A minibinder against a Vagococcus transcriptional regulatory protein

A methionine near the start of the target chain marks this site, with aromatic side chains from the binder gathered around it. The target is a transcriptional regulatory protein from Vagococcus, and the binder is a helical minibinder of 72 residues. All structures here are predicted, and every effect comes from a computed rating of the interface, not a measurement.

Target sequence: MTILIIEDDPMVATLNQQFVENISPKCQIENVRQTKDGLNIIQKEKVRLILLDVYLPEQTGLEFLKELHELGINIPVILITAADDMHTLEEALKHNVIDYLIKPFTFERLKKAFQKFEILDKMTDKKTTTNQQALDAFFNHMPNNKVDSHDEEKLPKGLSRLTFSKVIQGIEKIPQPFSTENLSKEIGLSRISTKKYITFLTEILVLIETMQYQEIGRPITLYRLVDDYEEKVREYL

Starting binder: MTEEEKLRLLIEFFDYYAEFAKKARTPRERRRAYYYEEYIKSLAEAYIDQYDDEEFKRGLRELLERFDEVEQ

Co-folded model of the target and the binder:
Amino acid sequence: MTILIIEDDPMVATLNQQFVENISPKCQIENVRQTKDGLNIIQKEKVRLILLDVYLPEQTGLEFLKELHELGINIPVILITAADDMHTLEEALKHNVIDYLIKPFTFERLKKAFQKFEILDKMTDKKTTTNQQALDAFFNHMPNNKVDSHDEEKLPKGLSRLTFSKVIQGIEKIPQPFSTENLSKEIGLSRISTKKYITFLTEILVLIETMQYQEIGRPITLYRLVDDYEEKVREYL
Amino acid sequence: MTEEEKLRLLIEFFDYYAEFAKKARTPRERRRAYYYEEYIKSLAEAYIDQYDDEEFKRGLRELLERFDEVEQ
Repeated sequence: MTILIIEDDPMVATLNQQFVENISPKCQIENVRQTKDGLNIIQKEKVRLILLDVYLPEQTGLEFLKELHELGINIPVILITAADDMHTLEEALKHNVIDYLIKPFTFERLKKAFQKFEILDKMTDKKTTTNQQALDAFFNHMPNNKVDSHDEEKLPKGLSRLTFSKVIQGIEKIPQPFSTENLSKEIGLSRISTKKYITFLTEILVLIETMQYQEIGRPITLYRLVDDYEEKVREYL
Repeated sequence: MTEEEKLRLLIEFFDYYAEFAKKARTPRERRRAYYYEEYIKSLAEAYIDQYDDEEFKRGLRELLERFDEVEQ
């Protein structure tokens, strides 16, 4: 199975390759820096999945998606983009995009996207067996069947219910939007520990992540509490 | 790759990141440094969660602590 990574930053491409190798050690990985080289690989090999960065130097990932559609190429795509582009989401919905990742993403988030691909790949690769069980697994794995049923009282490993409550109370007290450091100082928790809670809260759609770019210094990641967050957090308290 | 080779590769990524972050001036360069930092951290954390070798995990935790040295 060949997985194509299209990423113009060699460091990021190598890191993404390590993520994918950790998830699927037996896959073949092709790294290219430009979409034209990606298209060459698609024409030479059976590419089963594309990890596609939106922001590429000569042709955007979105333009490449349109080109693949016009050529009749129906390879599943995991789209990778910077935060803040609703236009990117609209285009992703029109094409064969199975997931949409905002940079920087965690290993666990990529693993979830890869699980969607693996289910689809098994279904399409085994033409001799139409399997109701496989179809049911795919649709039950999709968030829309489970979004309303966060009825399990489960926090990720390493998070505690008591601290989770303190984190929510701290977020309610600080000005919006806030940084990891702002929250860390408010609740008296390390930045690393605080980030674990923020990551979880972002995953369950309690927080929205934005990035503020500055002329001097590192870009600042900011978080904002969604209006209807109380319903979403109730099951974890 | 062996656990020792994985740790060595992450240390190489960190060294590259640290030098890049010191020299980063434009918003695009700072954004790239931020992505490097977060990806390296995430991969190290994934290895800590997956592997049982305590010497390997100790090396990964020590690497994670080094990011505080770059945040000037």

The binder's first helix sets F13 and Y16 against that methionine, target M11. Its second helix runs along target L15 and F19 and the loop around target P104, while its tail reaches target R191 and R218. Mutations are always in the binder, and each design is built on and compared with the incumbent, the best design so far.

Y35I+E71P ranks about level with the starting design, which remains the incumbent. In the second helix, Y35 lies against target K103 and P104, whereas isoleucine touches only K103. In the tail, proline gives up the salt bridges to target R191 and R218, and binder Q72 gains a backbone hydrogen bond to target G217. Losses and gains may cancel.

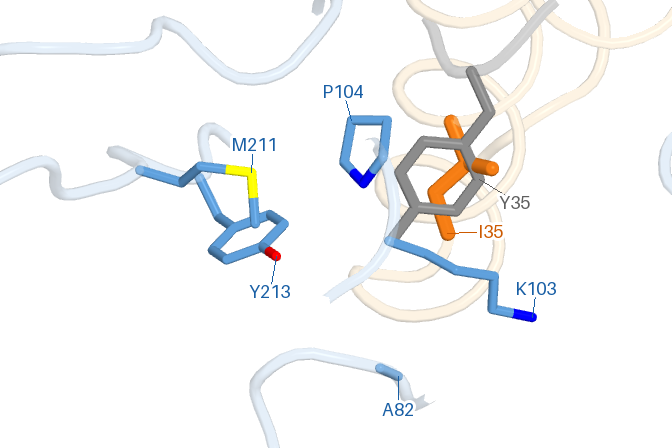
Y35I near target K103 and P104, with the old side chain gray, the new one orange and target residues blue. Only one of the repeated predictions is pictured each time, with dashes for its possible hydrogen bonds; a bond that most other predictions lack is treated as absent in the text.

E37P+A46P is predicted to destabilize the complex severely. In the incumbent, E37 pairs with target R218 and A46 rests on target F107; the mutant cannot be placed reliably. Both positions are in the second helix, and proline lacks the amide hydrogen a helix needs, so a distorted backbone is a likely cause.

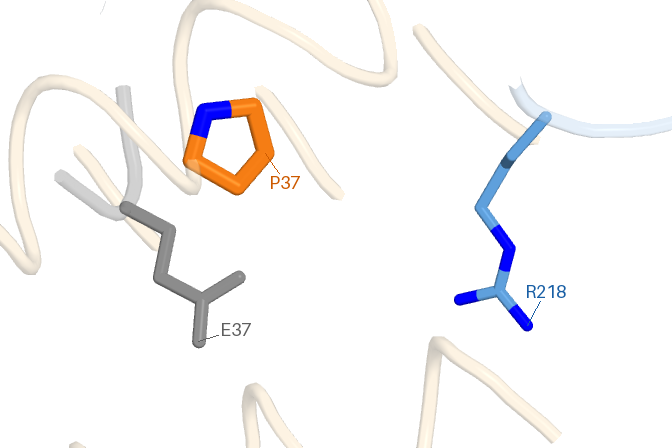
E37P beside target R218.

With F13M+R31W, predicted affinity is essentially unchanged, and neither mutation is kept. Methionine covers target M11, T14 and L15 as F13 does, suggesting that this patch accepts a nonpolar side chain without a ring. In the second helix, W31 loses arginine's hydrogen bond to target Y213 but spreads over target M211, Y213 and P219, with no net benefit to the pair.

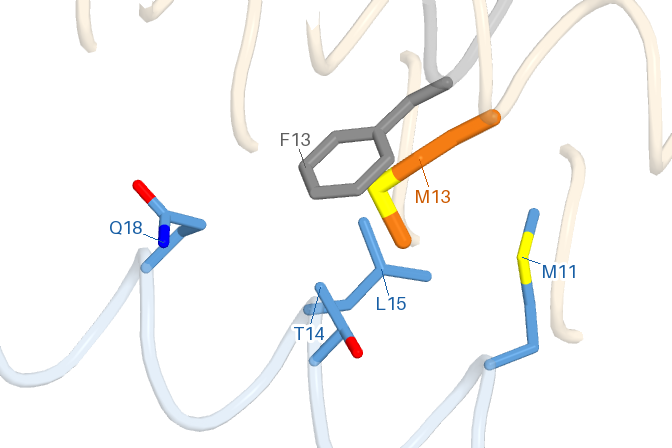
F13M among target M11, T14, L15 and Q18.

E71Q is expected neither to help nor to hurt, so the incumbent stands. The tail's salt bridges to target R191 and R218 give way to a hydrogen bond and packing with R218. The charge here appears dispensable.

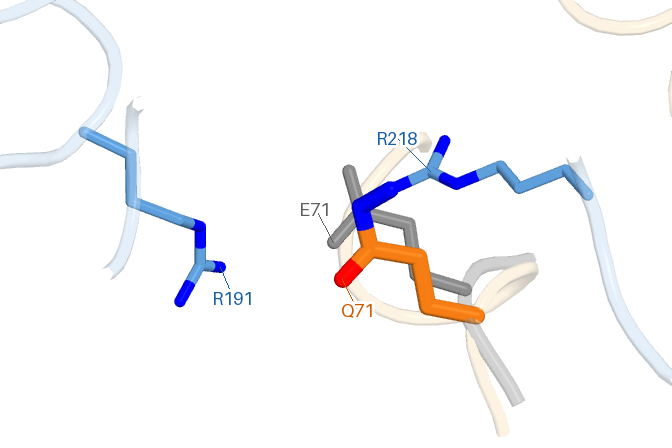
E71Q with target R191 and R218.

Y35D ranks far worse. The tyrosine that leans on target K103 and P104 becomes a short carboxylate, and no dependable binding arrangement emerges. A nearby lysine might seem to invite an acid, but the position probably needs nonpolar contact, and taking aspartate out of water is costly.

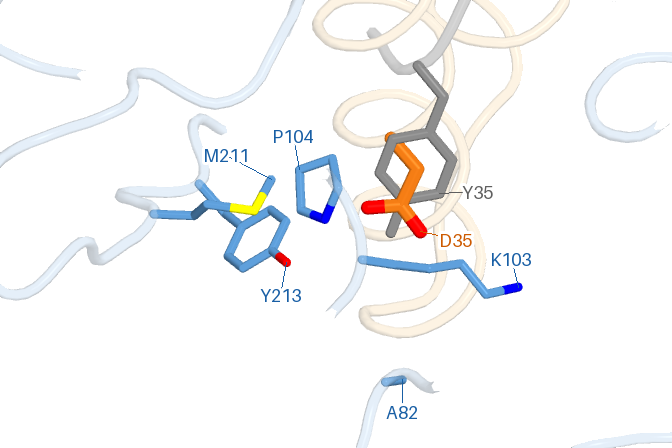
Y35D near target A82, K103 and P104.

Predicted affinity is much lower for Y39R. Binder Y39 sits mid-helix in a hydrophobic hollow formed by target V12, L15, F19, P104 and F105. The arginine variant's placement is uncertain, plausibly because those residues offer nothing to balance a buried positive charge.

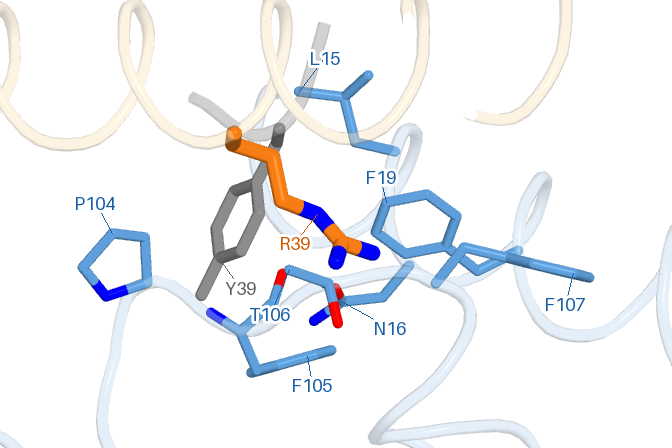
Y39R laid onto the earlier design's pose, among target L15, F19, P104 and F105.

R28P+Y36F is expected to hurt badly, and the model no longer settles on a binding mode. R28, early in the second helix, only grazes target D8, while Y36 hydrogen-bonds to target D9 and lies against target M11 and V12. Phenylalanine lacks the hydroxyl for that bond, and proline may disturb the helix; either could be responsible.

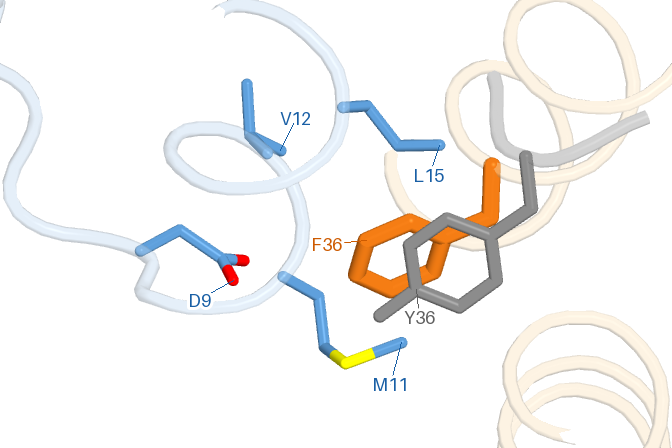
Y36F with target D9, M11, V12 and L15.

R30E+E38D also ranks far worse, leaving no trustworthy structure to inspect. In the incumbent's second helix, R30 hydrogen-bonds to the backbone of target Q214, E215 and G217, and E38 touches target P104 and pairs with target K195. Glutamate at 30 may be repelled by target E215, and the shorter aspartate at 38 may fall short of its partners.

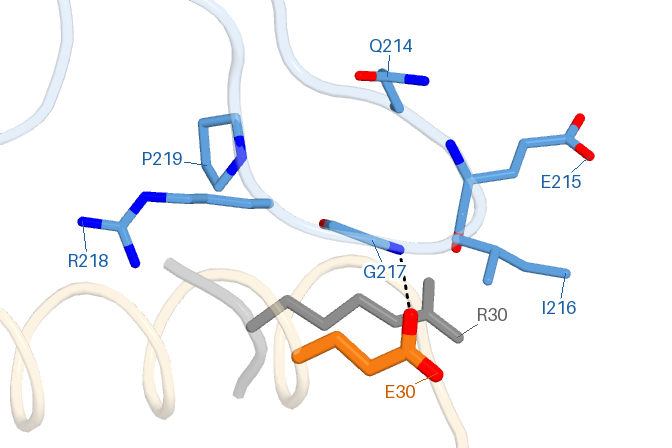
R30E alongside target Q214 through P219.

R30M leaves predicted affinity about where it is and is not carried forward. Methionine loses the hydrogen bonds to the target backbone and instead lies along target E215 through P219. Those bonds seem either minor or replaceable by packing.

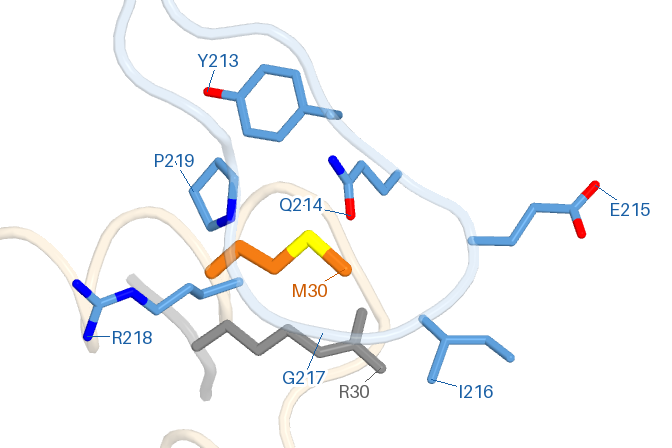
R30M alongside target Y213 through P219.

S42H is predicted to destabilize the complex. The small serine in the second helix touches target F19 and hydrogen-bonds to the backbone of target F107. Histidine keeps the F19 contact but bonds to the backbone of target F105 and meets target T106, while binder Y34 loses target P219 and T221. The larger ring may shift how the helix sits against the loop.

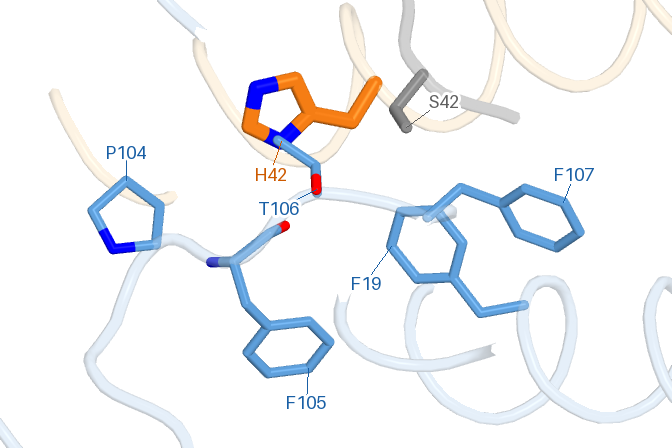
S42H with target F19, F105, T106 and F107.

For F13N+Y35E, predicted affinity is far lower. The mutations replace the rings covering target M11, T14 and L15 on one side and target K103 and P104 on the other, and the binder's position becomes unclear. Polar groups probably suit both patches poorly, which agrees with Y35D, though the two effects are not separated.

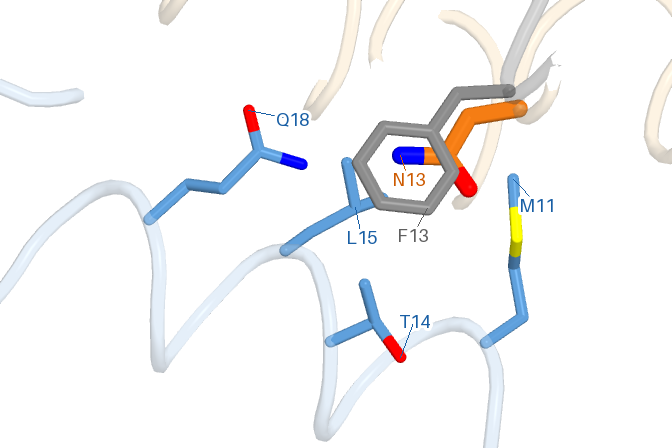
F13N facing target M11, T14 and L15.

Y39M+I40L is predicted to stabilize the complex and becomes the incumbent. M39 keeps target V12 and L15 but gives up tyrosine's contacts with target F19, P104 and F105. L40 meets target M11 and L15 as isoleucine does, and binder Y47 gains a hydrogen bond to target Q18. The contacts do not readily explain the gain. Methionine's flexibility or leucine's greater preference for helices could improve the fit, but neither mutation is tested alone.

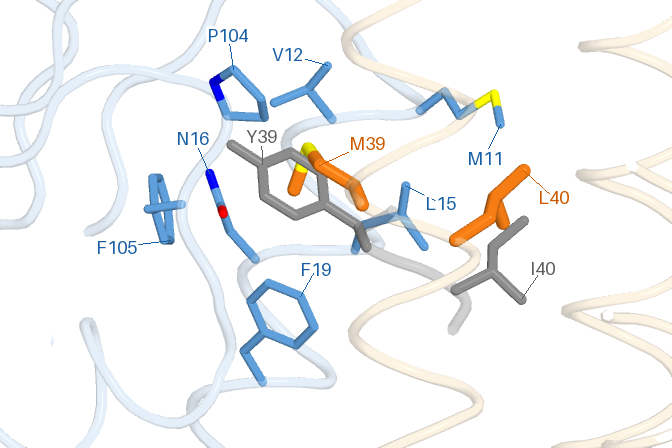
Y39M+I40L among target M11, V12, L15, F19 and P104.

F13N+L43E ranks far below the new incumbent and yields no reliable complex. F13 normally covers target M11, T14 and L15, and L43, in the second helix, lies against target Q18 and F19. Both mutations put polar groups against the same largely nonpolar target helix. F13N is common to this design and F13N+Y35E, which makes it suspect without isolating it.

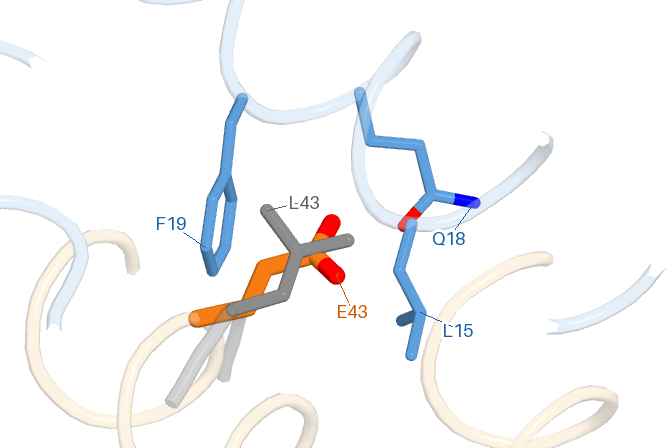
L43E near target L15, Q18 and F19.

Predicted affinity is higher with R30K+Q50L, and both mutations are carried forward. K30 loses arginine's hydrogen bonds to the backbone of target Q214 and E215 and only brushes target G217. At the far end of the second helix, Q50 touches target F107 and hydrogen-bonds to target N22; leucine packs against both, and binder Y51 now bonds to N22. Better nonpolar cover there is a plausible explanation, although K30 may contribute.

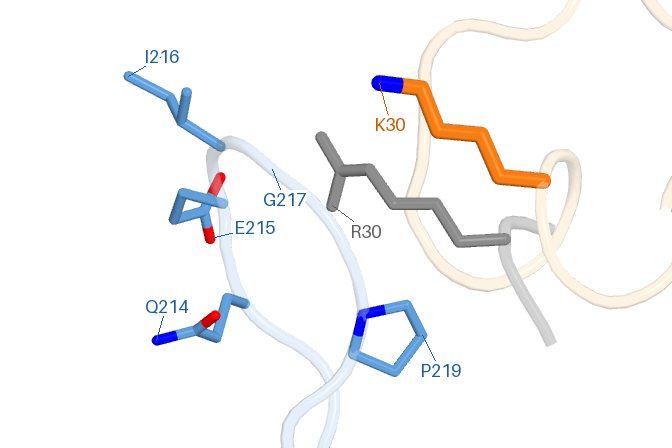
R30K near target Q214, E215 and G217.

K6E is expected to hurt greatly. K6, in the first helix, makes only glancing contact with target Q18 and N22, and glutamate has no lasting partner. Yet the core changes: binder L40 loses target M11 and L15, and binder L50 loses target N22, despite new contacts such as binder M39 with target F19. The charge reversal may alter how the binder's helices sit, since local contacts do not account for so large a loss.

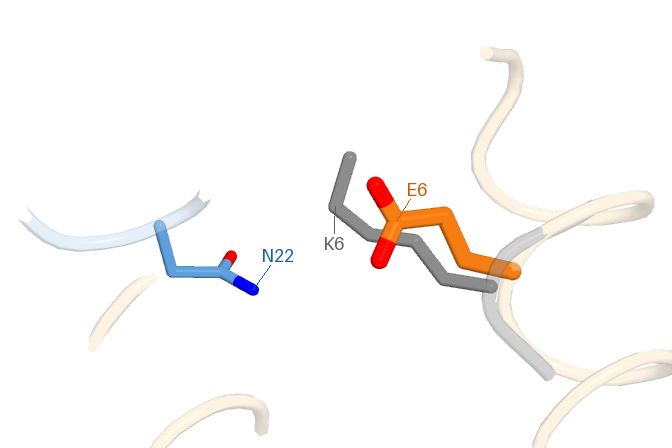
K6E near target N22, with the old binder laid onto the new pose.

Y35I, this time alone, ranks better and joins the incumbent. Isoleucine again keeps target K103 and releases target P104, but now binder M39 extends to target P104 and F105. The smaller nonpolar side chain may leave room for methionine to settle against the loop. The earlier, neutral Y35I+E71P has tyrosine at 39, so the surroundings may matter, though that design differs elsewhere too.

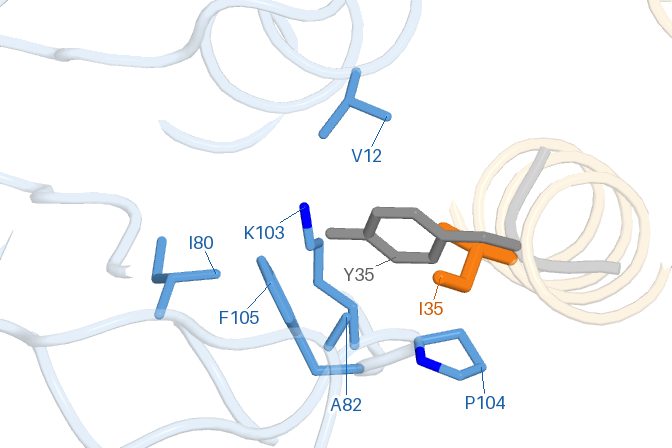
Y35I with target V12, K103, P104 and F105.

E12A+E71P makes no appreciable difference to predicted affinity and is set aside. E12, in the first helix, has no persistent target contact, and neither does alanine. In this incumbent E71 already lacks its original salt bridges, so proline, which just skims target R218, has little to disrupt.

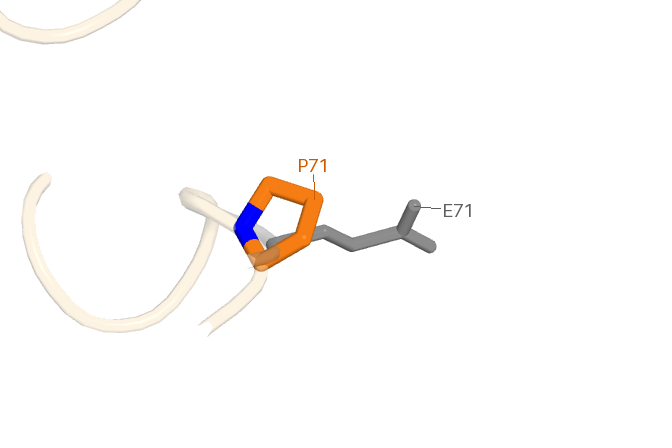
E71P with the old binder laid onto the new pose and no target residue close enough to draw.

E4A+E71P ranks about the same as the incumbent, which is retained. Neither position 4 in the first helix nor position 71 in the tail holds a contact with the target before or after mutation, consistent with both lying outside the interface.

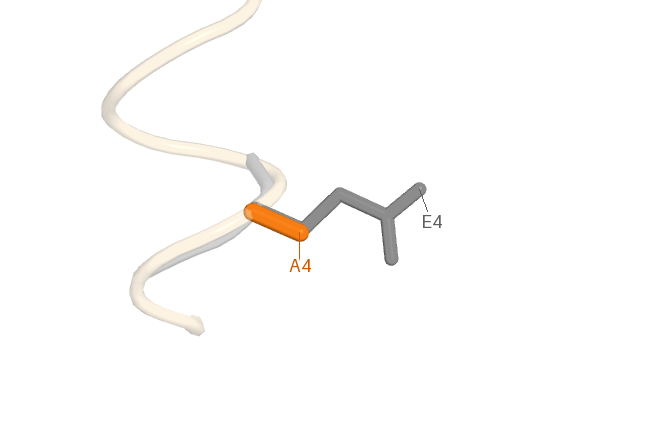
E4A, with no target residue near enough to show.

The best design carries R30K+Y35I+Y39M+I40L+Q50L. It ranks far better than the start, and its interface is predicted with confidence.

Final binder: MTEEEKLRLLIEFFDYYAEFAKKARTPREKRRAYIYEEMLKSLAEAYIDLYDDEEFKRGLRELLERFDEVEQ

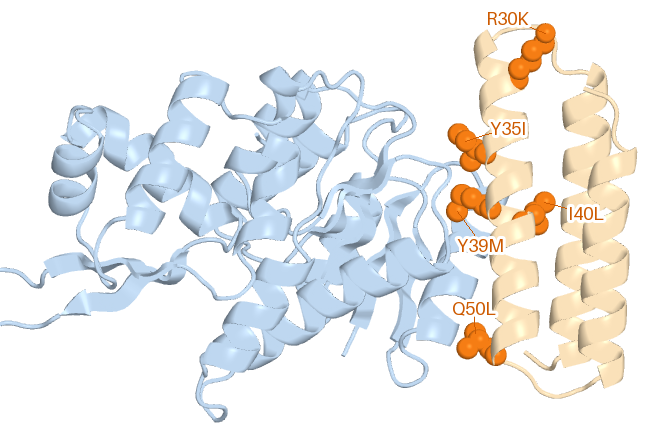
The whole final complex, with the target pale blue, the binder pale orange and side chains that differ from the start as orange spheres.

The predictions favor a binder that lays nonpolar side chains across target M11, V12, L15 and F19 and the loop from target K103 to F105. On the binder, that means phenylalanine or perhaps methionine at 13, isoleucine at 35, methionine at 39 and leucine at 40 and 43, with A46 and L50 covering target F107. Polar contacts border this core: binder R32 and Y36 meet target D9, a small serine at 42 reaches the backbone of target F107, and binder Y47 and Y51 hydrogen-bond to target Q18 and N22. The starting polar contacts of binder positions 30 and 71 appear optional.

The predictions disfavor aspartate at binder position 35, arginine at 39, a bulky histidine at 42 and glutamate at 6, even though that position is at the edge of the interface. On the less direct evidence of paired mutations, they also argue against prolines in the second helix, polar residues at 13 or 43, removing the Y36 hydroxyl, and combining an acid at 30 with a shortened one at 38.